# Side-chain changes in a nanobody designed against HisH

The target was the imidazole glycerol phosphate synthase subunit HisH from Candidatus Beckwithbacteria, possibly a single domain of it: MKIAVIDYGAGNLFSVRRALEAVGAKFEITESAAKLTQAEKLILPGVGAFADGMRGLKKRRLVKPIRNEVKKGKPILGICLGLQLLMEEGFEFGKHEGLGLIEGKTDKIITSEKLPQIGWNQIKKQHDSLLLKGVADKEFFYFVHSFVIRPKKKPVVAATTNYGGDEFCSVVNFKNIYGTQFHPEKSGTEGLKIYQNFKNIKL

The starting binder was a nanobody (VHH), numbered here sequentially along its chain: QVQLQESGGGLVQPGGSLRLSCAASGDTSGISMMGWYRQSPGKQRELVATIDLELGLKHVYSVKGRFTISRENAKNAWYLQMNSLKPEDTGVYYCHALVGYITDSWGQGTQVTVSS

Here is the predicted structure of the unmutated complex.
């Protein structure tokens, strides 16, 4: 079972590599569309601004290949920025088109609390997901972000998190599309369960 | 492998103070985050405070300004200063470290009892 970790210039690859090694996954970090087609599963990681993420994907001509592979049923896991890019559009430093794999938008956390959110916060499970197998309700994960996804359809939302009165989507599961707003690769043993569960999803 | 040892627990009256210490030994070079958890009788273990070494940030959860976390870099030690202690603060306090953000290490725990 081989996972392609999509390198589009958005960083955080060292921590993701370390987590995948810890769960015994077979993986390759790549910028190559051909490697995405050959792989059985995709991980879209990253940190930084929505626009810079989309620019990185466009520069490498990865937008269409990602869309095509996911539409064919290939599992994808979006992490932090990678989750945000799955939306139709994002509003960080202006309006930008996203990958359009999930209906909705990426927008700023609505709160009077300090942004970015930095630290450990709980998830509240909304429905069963293979990604959350063996993860307890209200479990803590490590968040670093100022923006969140706003999916249009509730069944997409597998878990929520509250920060400063904004209850936002923190885990997505919609068909073969998975994602977390938190960084499971920086969330200790519970974070490794997310990678283990994604590795174990049967095609 | 990181080994953690707590100290400083004990019996204290309501309104009193305690300072918990955690000393790390072994291969400590990879510690990325350090913190404190507690477990009250009949309850689940809960997060009390953390220091993220990569970001240099301290965070205290759920005790409303009564506790402070700090570290002593040269000694691979961190502390939980607990002030204005209440009976509900009674429990076993565990120090905790993450190595490379992914590997948890736990101390054996130290008892804190706040007795009226």
């Amino acid at each position: 079972m081989k996972i392609a970790v999509i390198d589009y210039g958005a960083g955080n690859l060292f921590s993701v590599r370390r987590a995948l090694e810890a769960v015994g996954a077979k993986f390759e970090i790549t910028e190559s569309a051909a490697k995405l087609t050959q792989a059985e599963k995709l991980i879209l990681p990253g940190v930084g601004a929505f626009a810079d993420g989309m620019r990185g994907l466009k520069k490498r001509r990865l937008v269409k290949p990602i869309r095509n592979e996911v539409k064919k049923g290939k599992p994808i896991l979006g992490i932090c920025l990678g989750l945000q890019l799955l939306m139709e559009e994002g509003f960080e430093f202006g309006k930008h088109e996203g990958l359009g794999l999930i209906e909705g938008k990426t927008d700023k956390i609505i709160t009077s609390e300090k942004l970015p959110q930095i630290g450990w916060n709980q998830i509240k499970k909304q429905h069963d997901s293979l990604l959350l197998k063996g993860v307890a309700d209200k479990e803590f994960f490590y968040f670093v972000h100022s923006f969140v996804i706003r999916p249009k359809k509730k069944p997409v939302v597998a878990a929520t998190t509250n920060y400063g009165g904004d209850e936002f989507c923190s885990v997505v599961n919609f068909k073969n599309i998975y994602g977390t707003q938190f960084h499971p690769e920086k969330s200790g043993t519970e974070g490794l369960k997310i990678y283990q569960n994604f590795k174990n999803i049967k095609l | 492998q990181v080994q953690l040892q707590e100290s400083g627990g004990g019996l204290v009256q309501p309104g009193g103070s305690l300072r918990l210490s955690c000393a790390a030994s072994g291969d400590t070079s990879g510690i990325s985050m350090m913190g404190w958890y507690r477990q009250s009788p009949g309850k689940q273990r809960e997060l009390v405070a953390t220091i993220d070494l990569e970001l240099g940030l301290k965070h205290v959860y759920s005790v409303k300004g009564r506790f402070t976390i700090s570290r002593e870099n040269a000694k691979n030690a961190w502390y939980l200063q607990m002030n204005s202690l209440k009976p509900e603060d009674t429990g076993v306090y565990y120090c905790h470290a993450l190595v490379g953000y992914i590997t948890d290490s736990w101390g054996q725990g130290t008892q804190v009892t706040v007795s009226s």

The target site comprised Arg18, Ala22, Thr189 and Leu192 in helices, Ile118, Gly119, Trp120, Phe140, Tyr142 and Val144 in strands, and a loop from Glu185 to Gly188. The binder's CDR1, CDR2 and framework mainly covered the strands, while CDR3 reached across the loop to the helices. All structures were computed, and every statement about binding is a prediction from a modeled interface rather than a measurement.

## H59G+G100E

In the first trial, H59G+G100E was predicted to improve binding over the starting design. In CDR3, Gly100 had hydrogen-bonded through its backbone to the target's Arg18, whereas Glu100 lay against that arginine and formed a salt bridge. In CDR2, His59 had only grazed the target's Ile118, and Gly59 made no lasting contact. Charge pairing was a plausible source of the gain, although neither change was tested alone. This variant became the current lead.

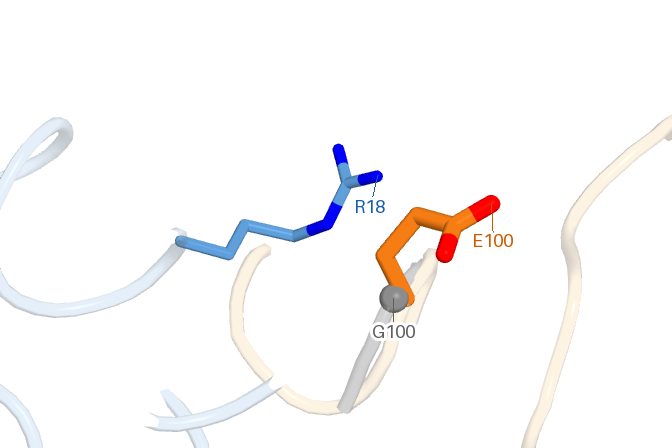
G100E is shown beside Arg18, with the old side chain gray, the new one orange and target residues blue. These views use one predicted model apiece and draw its polar contacts as dashes; the discussion ignores those that don't recur across predictions.

## Y101R+I102N

With Y101R+I102N, predicted affinity fell sharply. In the current lead, CDR3's Tyr101 rested on the target's Lys186 and shared a backbone hydrogen bond with Gly188, while Ile102 lay against the target's Arg18 and Leu192. The variant could not be placed reliably and was discarded. A positive charge near lysine and a polar amide near leucine could each have been unfavorable.

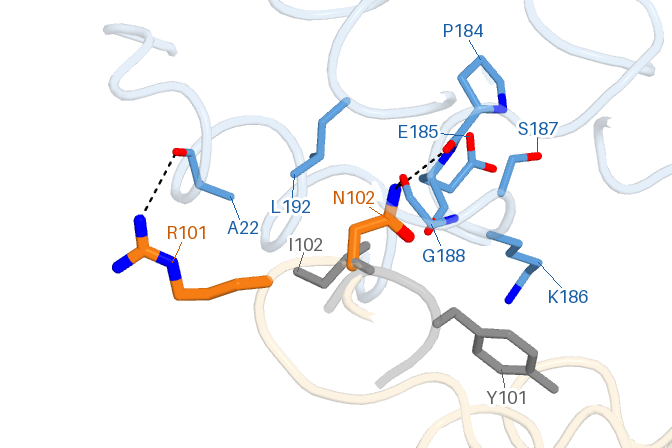
Y101R+I102N is shown with target residues including Ala22, Lys186, Gly188 and Leu192.

## T28I

For T28I, the prediction was that binding held. Neither threonine nor isoleucine at this CDR1 position made persistent contact with the target, so the added hydrophobic surface apparently had nothing to bury against. Thr28 was retained.

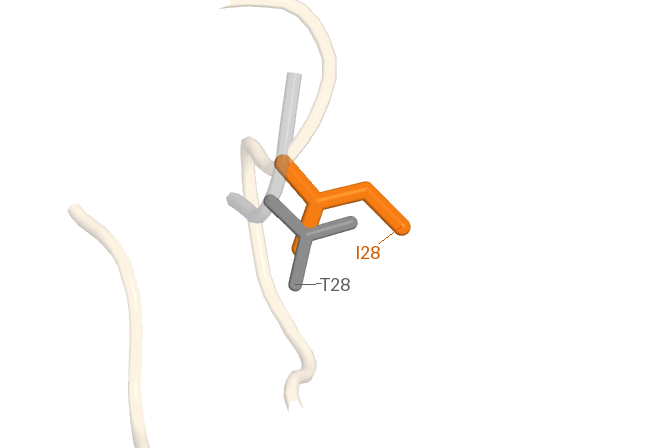
T28I is shown with no target residue near enough to draw.

## L57T

L57T was predicted to improve binding by a wide margin. Like the leucine before it, Thr57 in CDR2 sat against the target's Ile118. Nearby, the binder's Asp52 now also pressed against the target's Tyr142, with which it had hydrogen-bonded from the start. Threonine may have let CDR2 settle differently against the strands, but this modest difference did not fully explain so large a gain. The change joined H59G+G100E in the current lead.

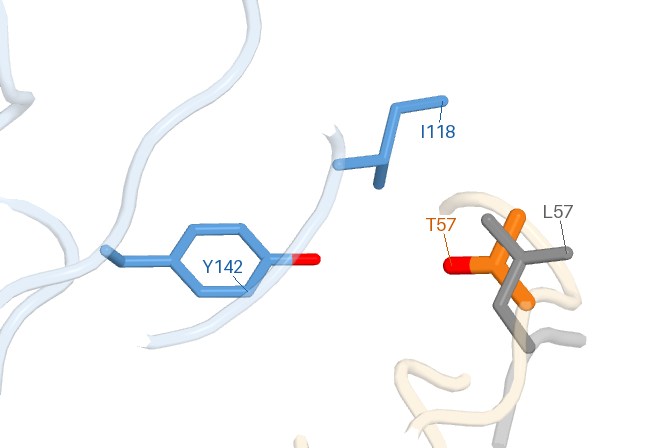
L57T is shown with the target's Ile118 and Tyr142.

## L55G

With L55G, computed affinity dropped steeply. Leu55 in CDR2 had made a hydrophobic contact with the target's Val144, and the glycine variant had no dependable binding mode. Glycine removes the side chain and loosens the backbone, and either effect could have unsettled the loop. Leu55 was kept.

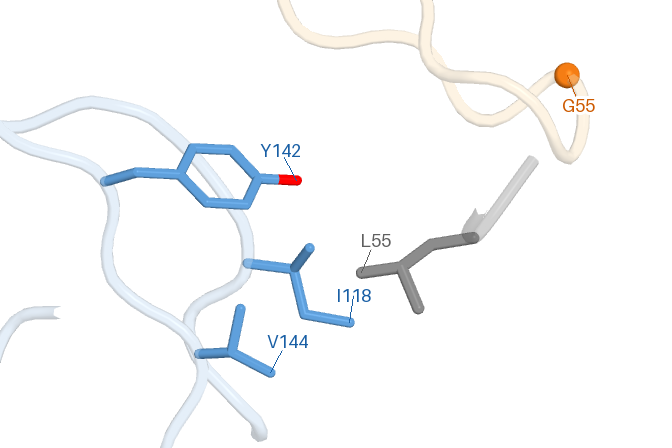
L55G, superposed on the earlier design's pose, is shown with the target's Ile118, Tyr142 and Val144.

## E54Y+T57Y

Under E54Y+T57Y, modeled binding remained about the same. Glu54 in CDR2, initially salt-bridged to the target's Lys186, only brushed it in the current lead, and Tyr54 made no stable contact. Tyr57 stayed against the target's Ile118 and added a hydrogen bond to its backbone. Position 57 thus seemed to accept a large side chain as well as a small one, though the changes may have offset each other. Neither was adopted.

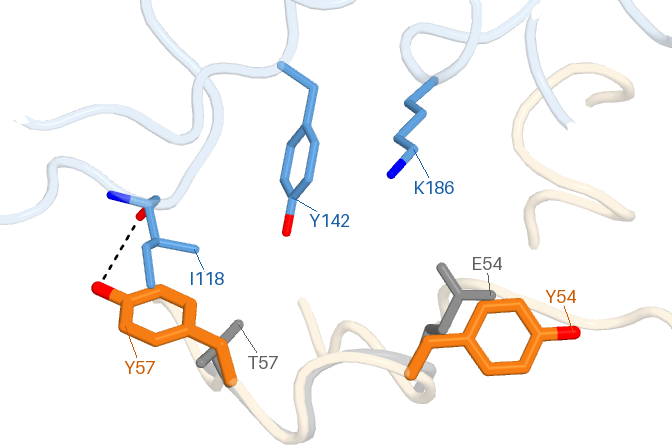
E54Y+T57Y is shown with the target's Ile118, Tyr142 and Lys186.

## M33F+T50L

M33F+T50L was expected to impair binding severely. Met33 in CDR1 had lain against the target's Trp120 and Tyr142, and Thr50 in CDR2 also met Trp120. No credible complex emerged for the variant, which was dropped. Enlarging both side chains beside the same tryptophan may have overcrowded it.

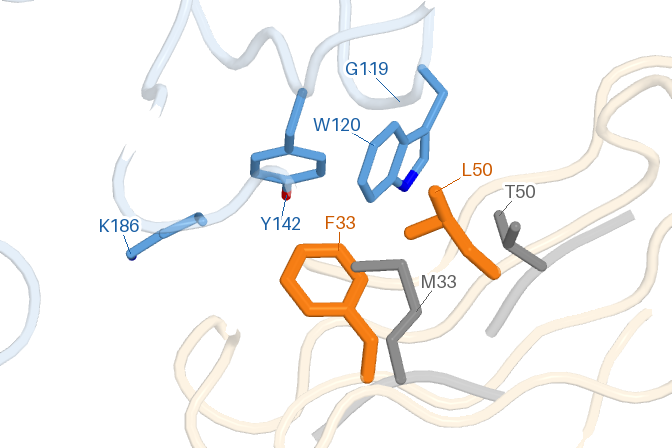
M33F+T50L is shown with the target's Gly119, Trp120, Tyr142 and Lys186.

## L98F+D104T

With L98F+D104T, both in CDR3, expected affinity fell substantially. Phe98 preserved the leucine's contacts with the target's Trp120 and Gly188. Asp104, however, had hydrogen-bonded to both the side chain and the backbone of the target's Thr189, which Thr104 scarcely reached. Losing the carboxylate's bonds was the visible cost, although the bulkier ring may also have contributed. The current lead was unchanged.

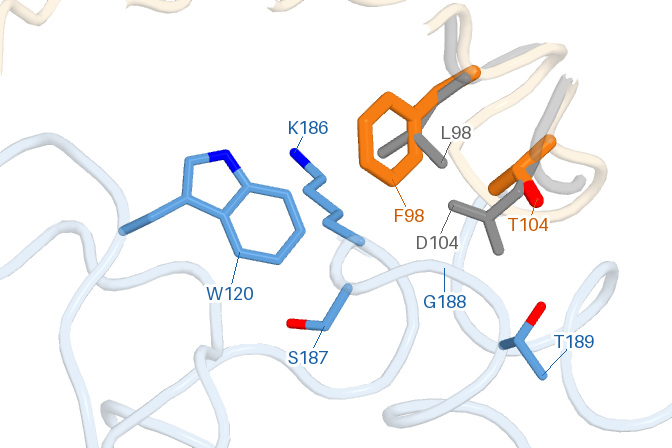
L98F+D104T is shown with target residues including Trp120, Gly188 and Thr189.

## M33N+E100N

For M33N+E100N, predicted binding worsened. Asn33 only skimmed the target's Trp120, where methionine had engaged both that ring and Tyr142. Asn100 remained against the target's Arg18 but could not form the salt bridge, and the binder's Asp52 lost its packing against Tyr142. The loss of nonpolar contact and of charge pairing could both have mattered, and the pair was set aside.

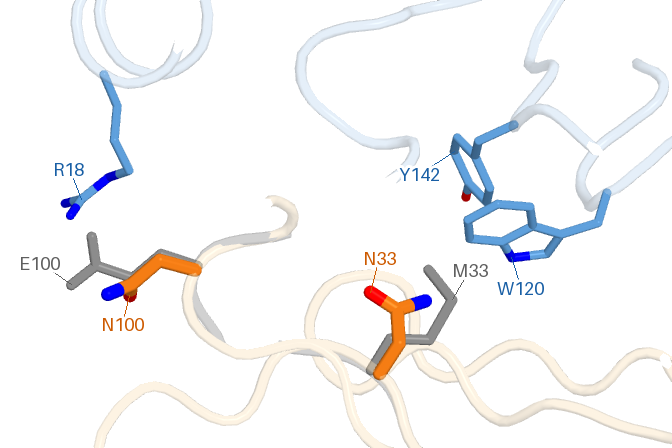
M33N+E100N is shown with the target's Arg18, Trp120 and Tyr142.

## I102S

I102S was predicted to impair binding. Isoleucine had fitted against the target's Arg18 and Leu192, whereas serine made only glancing contacts with Glu185, Gly188, Thr189 and Leu192. This single change suggested that the helical part of the site preferred a nonpolar side chain large enough to fill the space. Ile102 stayed.

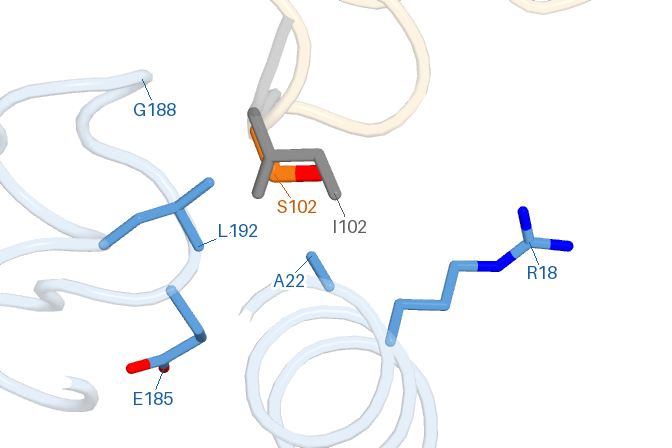
I102S is shown with the target's Arg18, Ala22, Glu185, Gly188 and Leu192.

## Y101N

With Y101N, modeled affinity fell markedly. Asn101 kept both the contact with the target's Lys186 and the backbone hydrogen bond to Gly188, while the binder's Thr57, over in CDR2, lost contact with the target's Ile118. The local contacts therefore did not explain the result. The aromatic ring may have covered more of the lysine or steadied the binder's orientation. Tyr101 was retained.

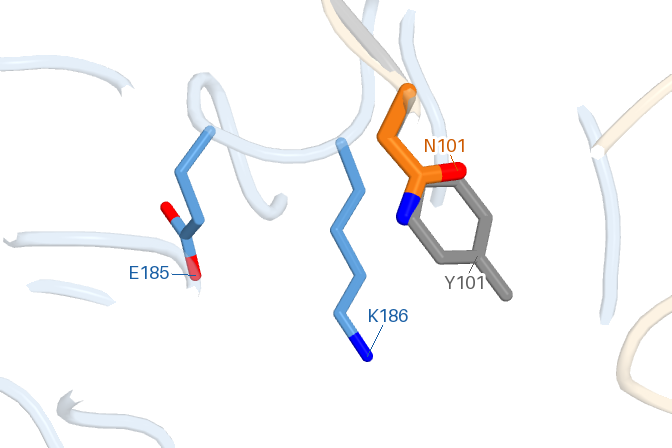
Y101N is shown with the target's Glu185 and Lys186.

## D52N

In the case of D52N, computed binding held roughly steady. Asn52 reproduced the aspartate's hydrogen bond and packing with the target's Tyr142. Because the two side chains are similar in shape, this suggested that geometry and hydrogen bonding mattered more here than charge. The current lead kept Asp52.

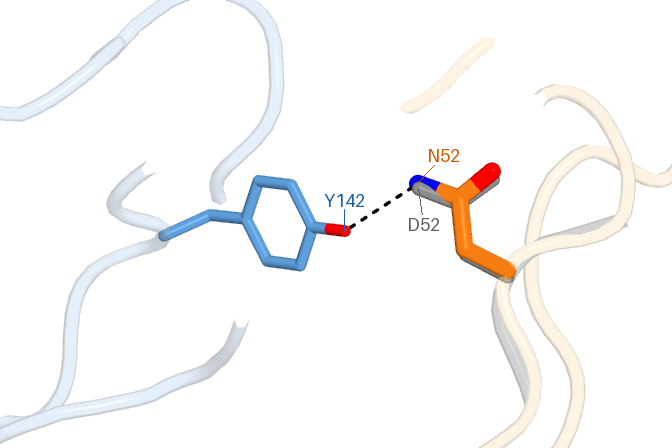
D52N is shown with the target's Tyr142.

## L98F+Y101M

L98F+Y101M was predicted to weaken binding greatly. Leu98 had met the target's Trp120 and Gly188, and Tyr101 its Lys186 and Gly188, but the variant's position on the target was too uncertain to assign contacts. The result agreed with a preference for tyrosine at 101, though Phe98 may have shared responsibility. Neither change was carried forward.

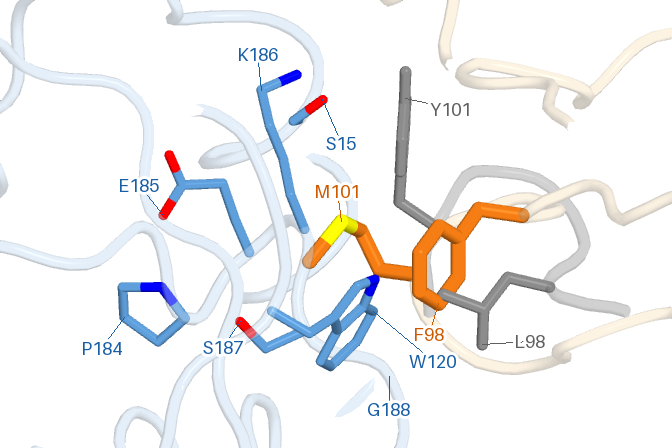
L98F+Y101M is shown with target residues including Trp120, Glu185, Lys186 and Gly188.

## L55V+E100T

With L55V+E100T, predicted affinity declined heavily. The shorter Val55 gave up the leucine's contact with the target's Val144 and only grazed Tyr142. Thr100 lay against the target's Arg18 without a salt bridge, and the binder's Asp52 again lost its packing against Tyr142. Reduced reach at 55 and lost charge at 100 were both plausible causes, and the variant was not kept.

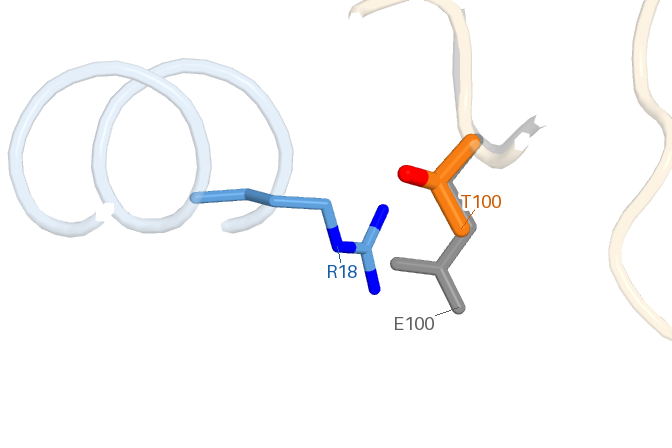
E100T is shown with the target's Arg18.

## L55G+L98I

For L55G+L98I, modeled binding worsened drastically. The replaced leucines had contacted the target's Val144 (from position 55) and its Trp120 and Gly188 (from 98), and the variant had no trustworthy placement. Since L55G alone had behaved similarly, the trial revealed little about isoleucine at 98. Both leucines remained.

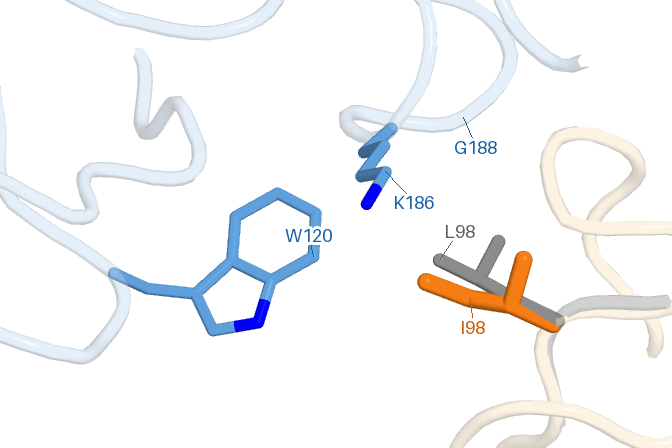
L98I, in the variant superposed on the earlier design's pose, is shown with the target's Trp120, Lys186 and Gly188.

## D52E+E100N

D52E+E100N was expected to impair binding considerably. The longer Glu52 still lay against the target's Tyr142 but lacked the hydrogen bond. Asn100 stayed against the target's Arg18, with a backbone hydrogen bond in place of the salt bridge, and the binder's Thr57 lost contact with the target's Ile118. Length at 52 and charge at 100 may both have counted. The pair was discarded.

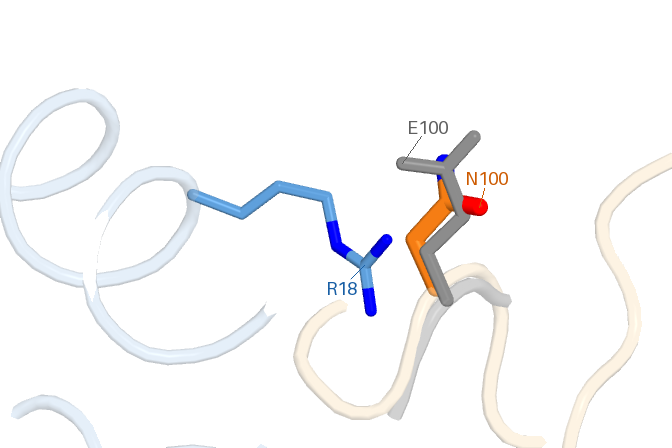
E100N is shown with the target's Arg18.

## Y101H+I102W

With Y101H+I102W, expected affinity fell far below that of the current lead, which was retained. No reliable arrangement replaced the contacts of Tyr101 with the target's loop or of Ile102 with its Arg18 and Leu192. Histidine may have been a poor substitute for the larger ring, or tryptophan too bulky for the space beside the helices.

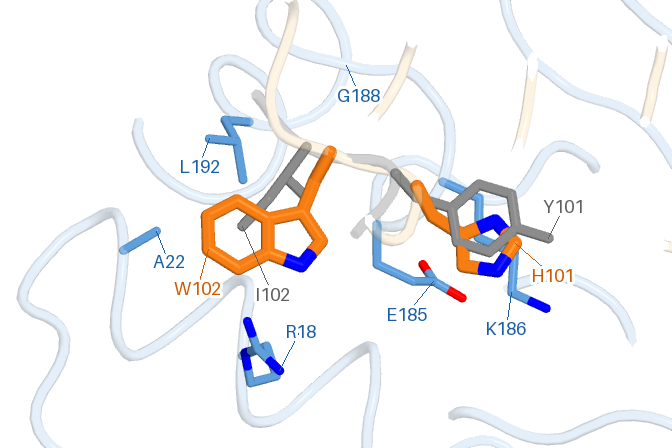
Y101H+I102W is shown with target residues including Arg18, Ala22, Lys186 and Leu192.

## The L57T+H59G+G100E design

The best design overall carried L57T+H59G+G100E. It was predicted to bind far better than the starting nanobody, with moderate confidence in the modeled interface.

Its sequence was: QVQLQESGGGLVQPGGSLRLSCAASGDTSGISMMGWYRQSPGKQRELVATIDLELGTKGVYSVKGRFTISRENAKNAWYLQMNSLKPEDTGVYYCHALVEYITDSWGQGTQVTVSS

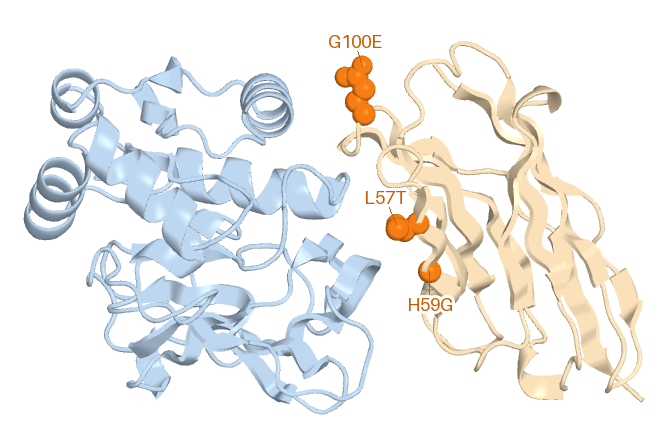
The final complex is shown with the target pale blue, the binder pale orange and the side chains that differ from the start as orange spheres.

## What the predictions favored

On the target's strands, the predictions favored surrounding Trp120 with the binder's Met33, Thr50 and Leu98, together with framework Leu47, which also met the target's Phe140, and Tyr61, which hydrogen-bonded to the Trp120 backbone. In CDR2, they favored leucine at 55 against the target's Val144, threonine over leucine at 57 against Ile118, and a short hydrogen-bonding residue at 52, aspartate or asparagine, facing Tyr142.

In CDR3, the favored residues were glutamate at 100 opposite the target's Arg18, tyrosine at 101 over Lys186, isoleucine at 102 against Arg18 and Leu192, and aspartate at 104 bonded to Thr189. Support for the two acidic residues came only from paired changes.

The clearest changes to avoid, each tested alone, were glycine at binder position 55, asparagine at 101 and serine at 102. Less directly, the predictions argued against adding bulk around the target's Trp120, lengthening binder residue 52, or removing the carboxylates at 100 and 104.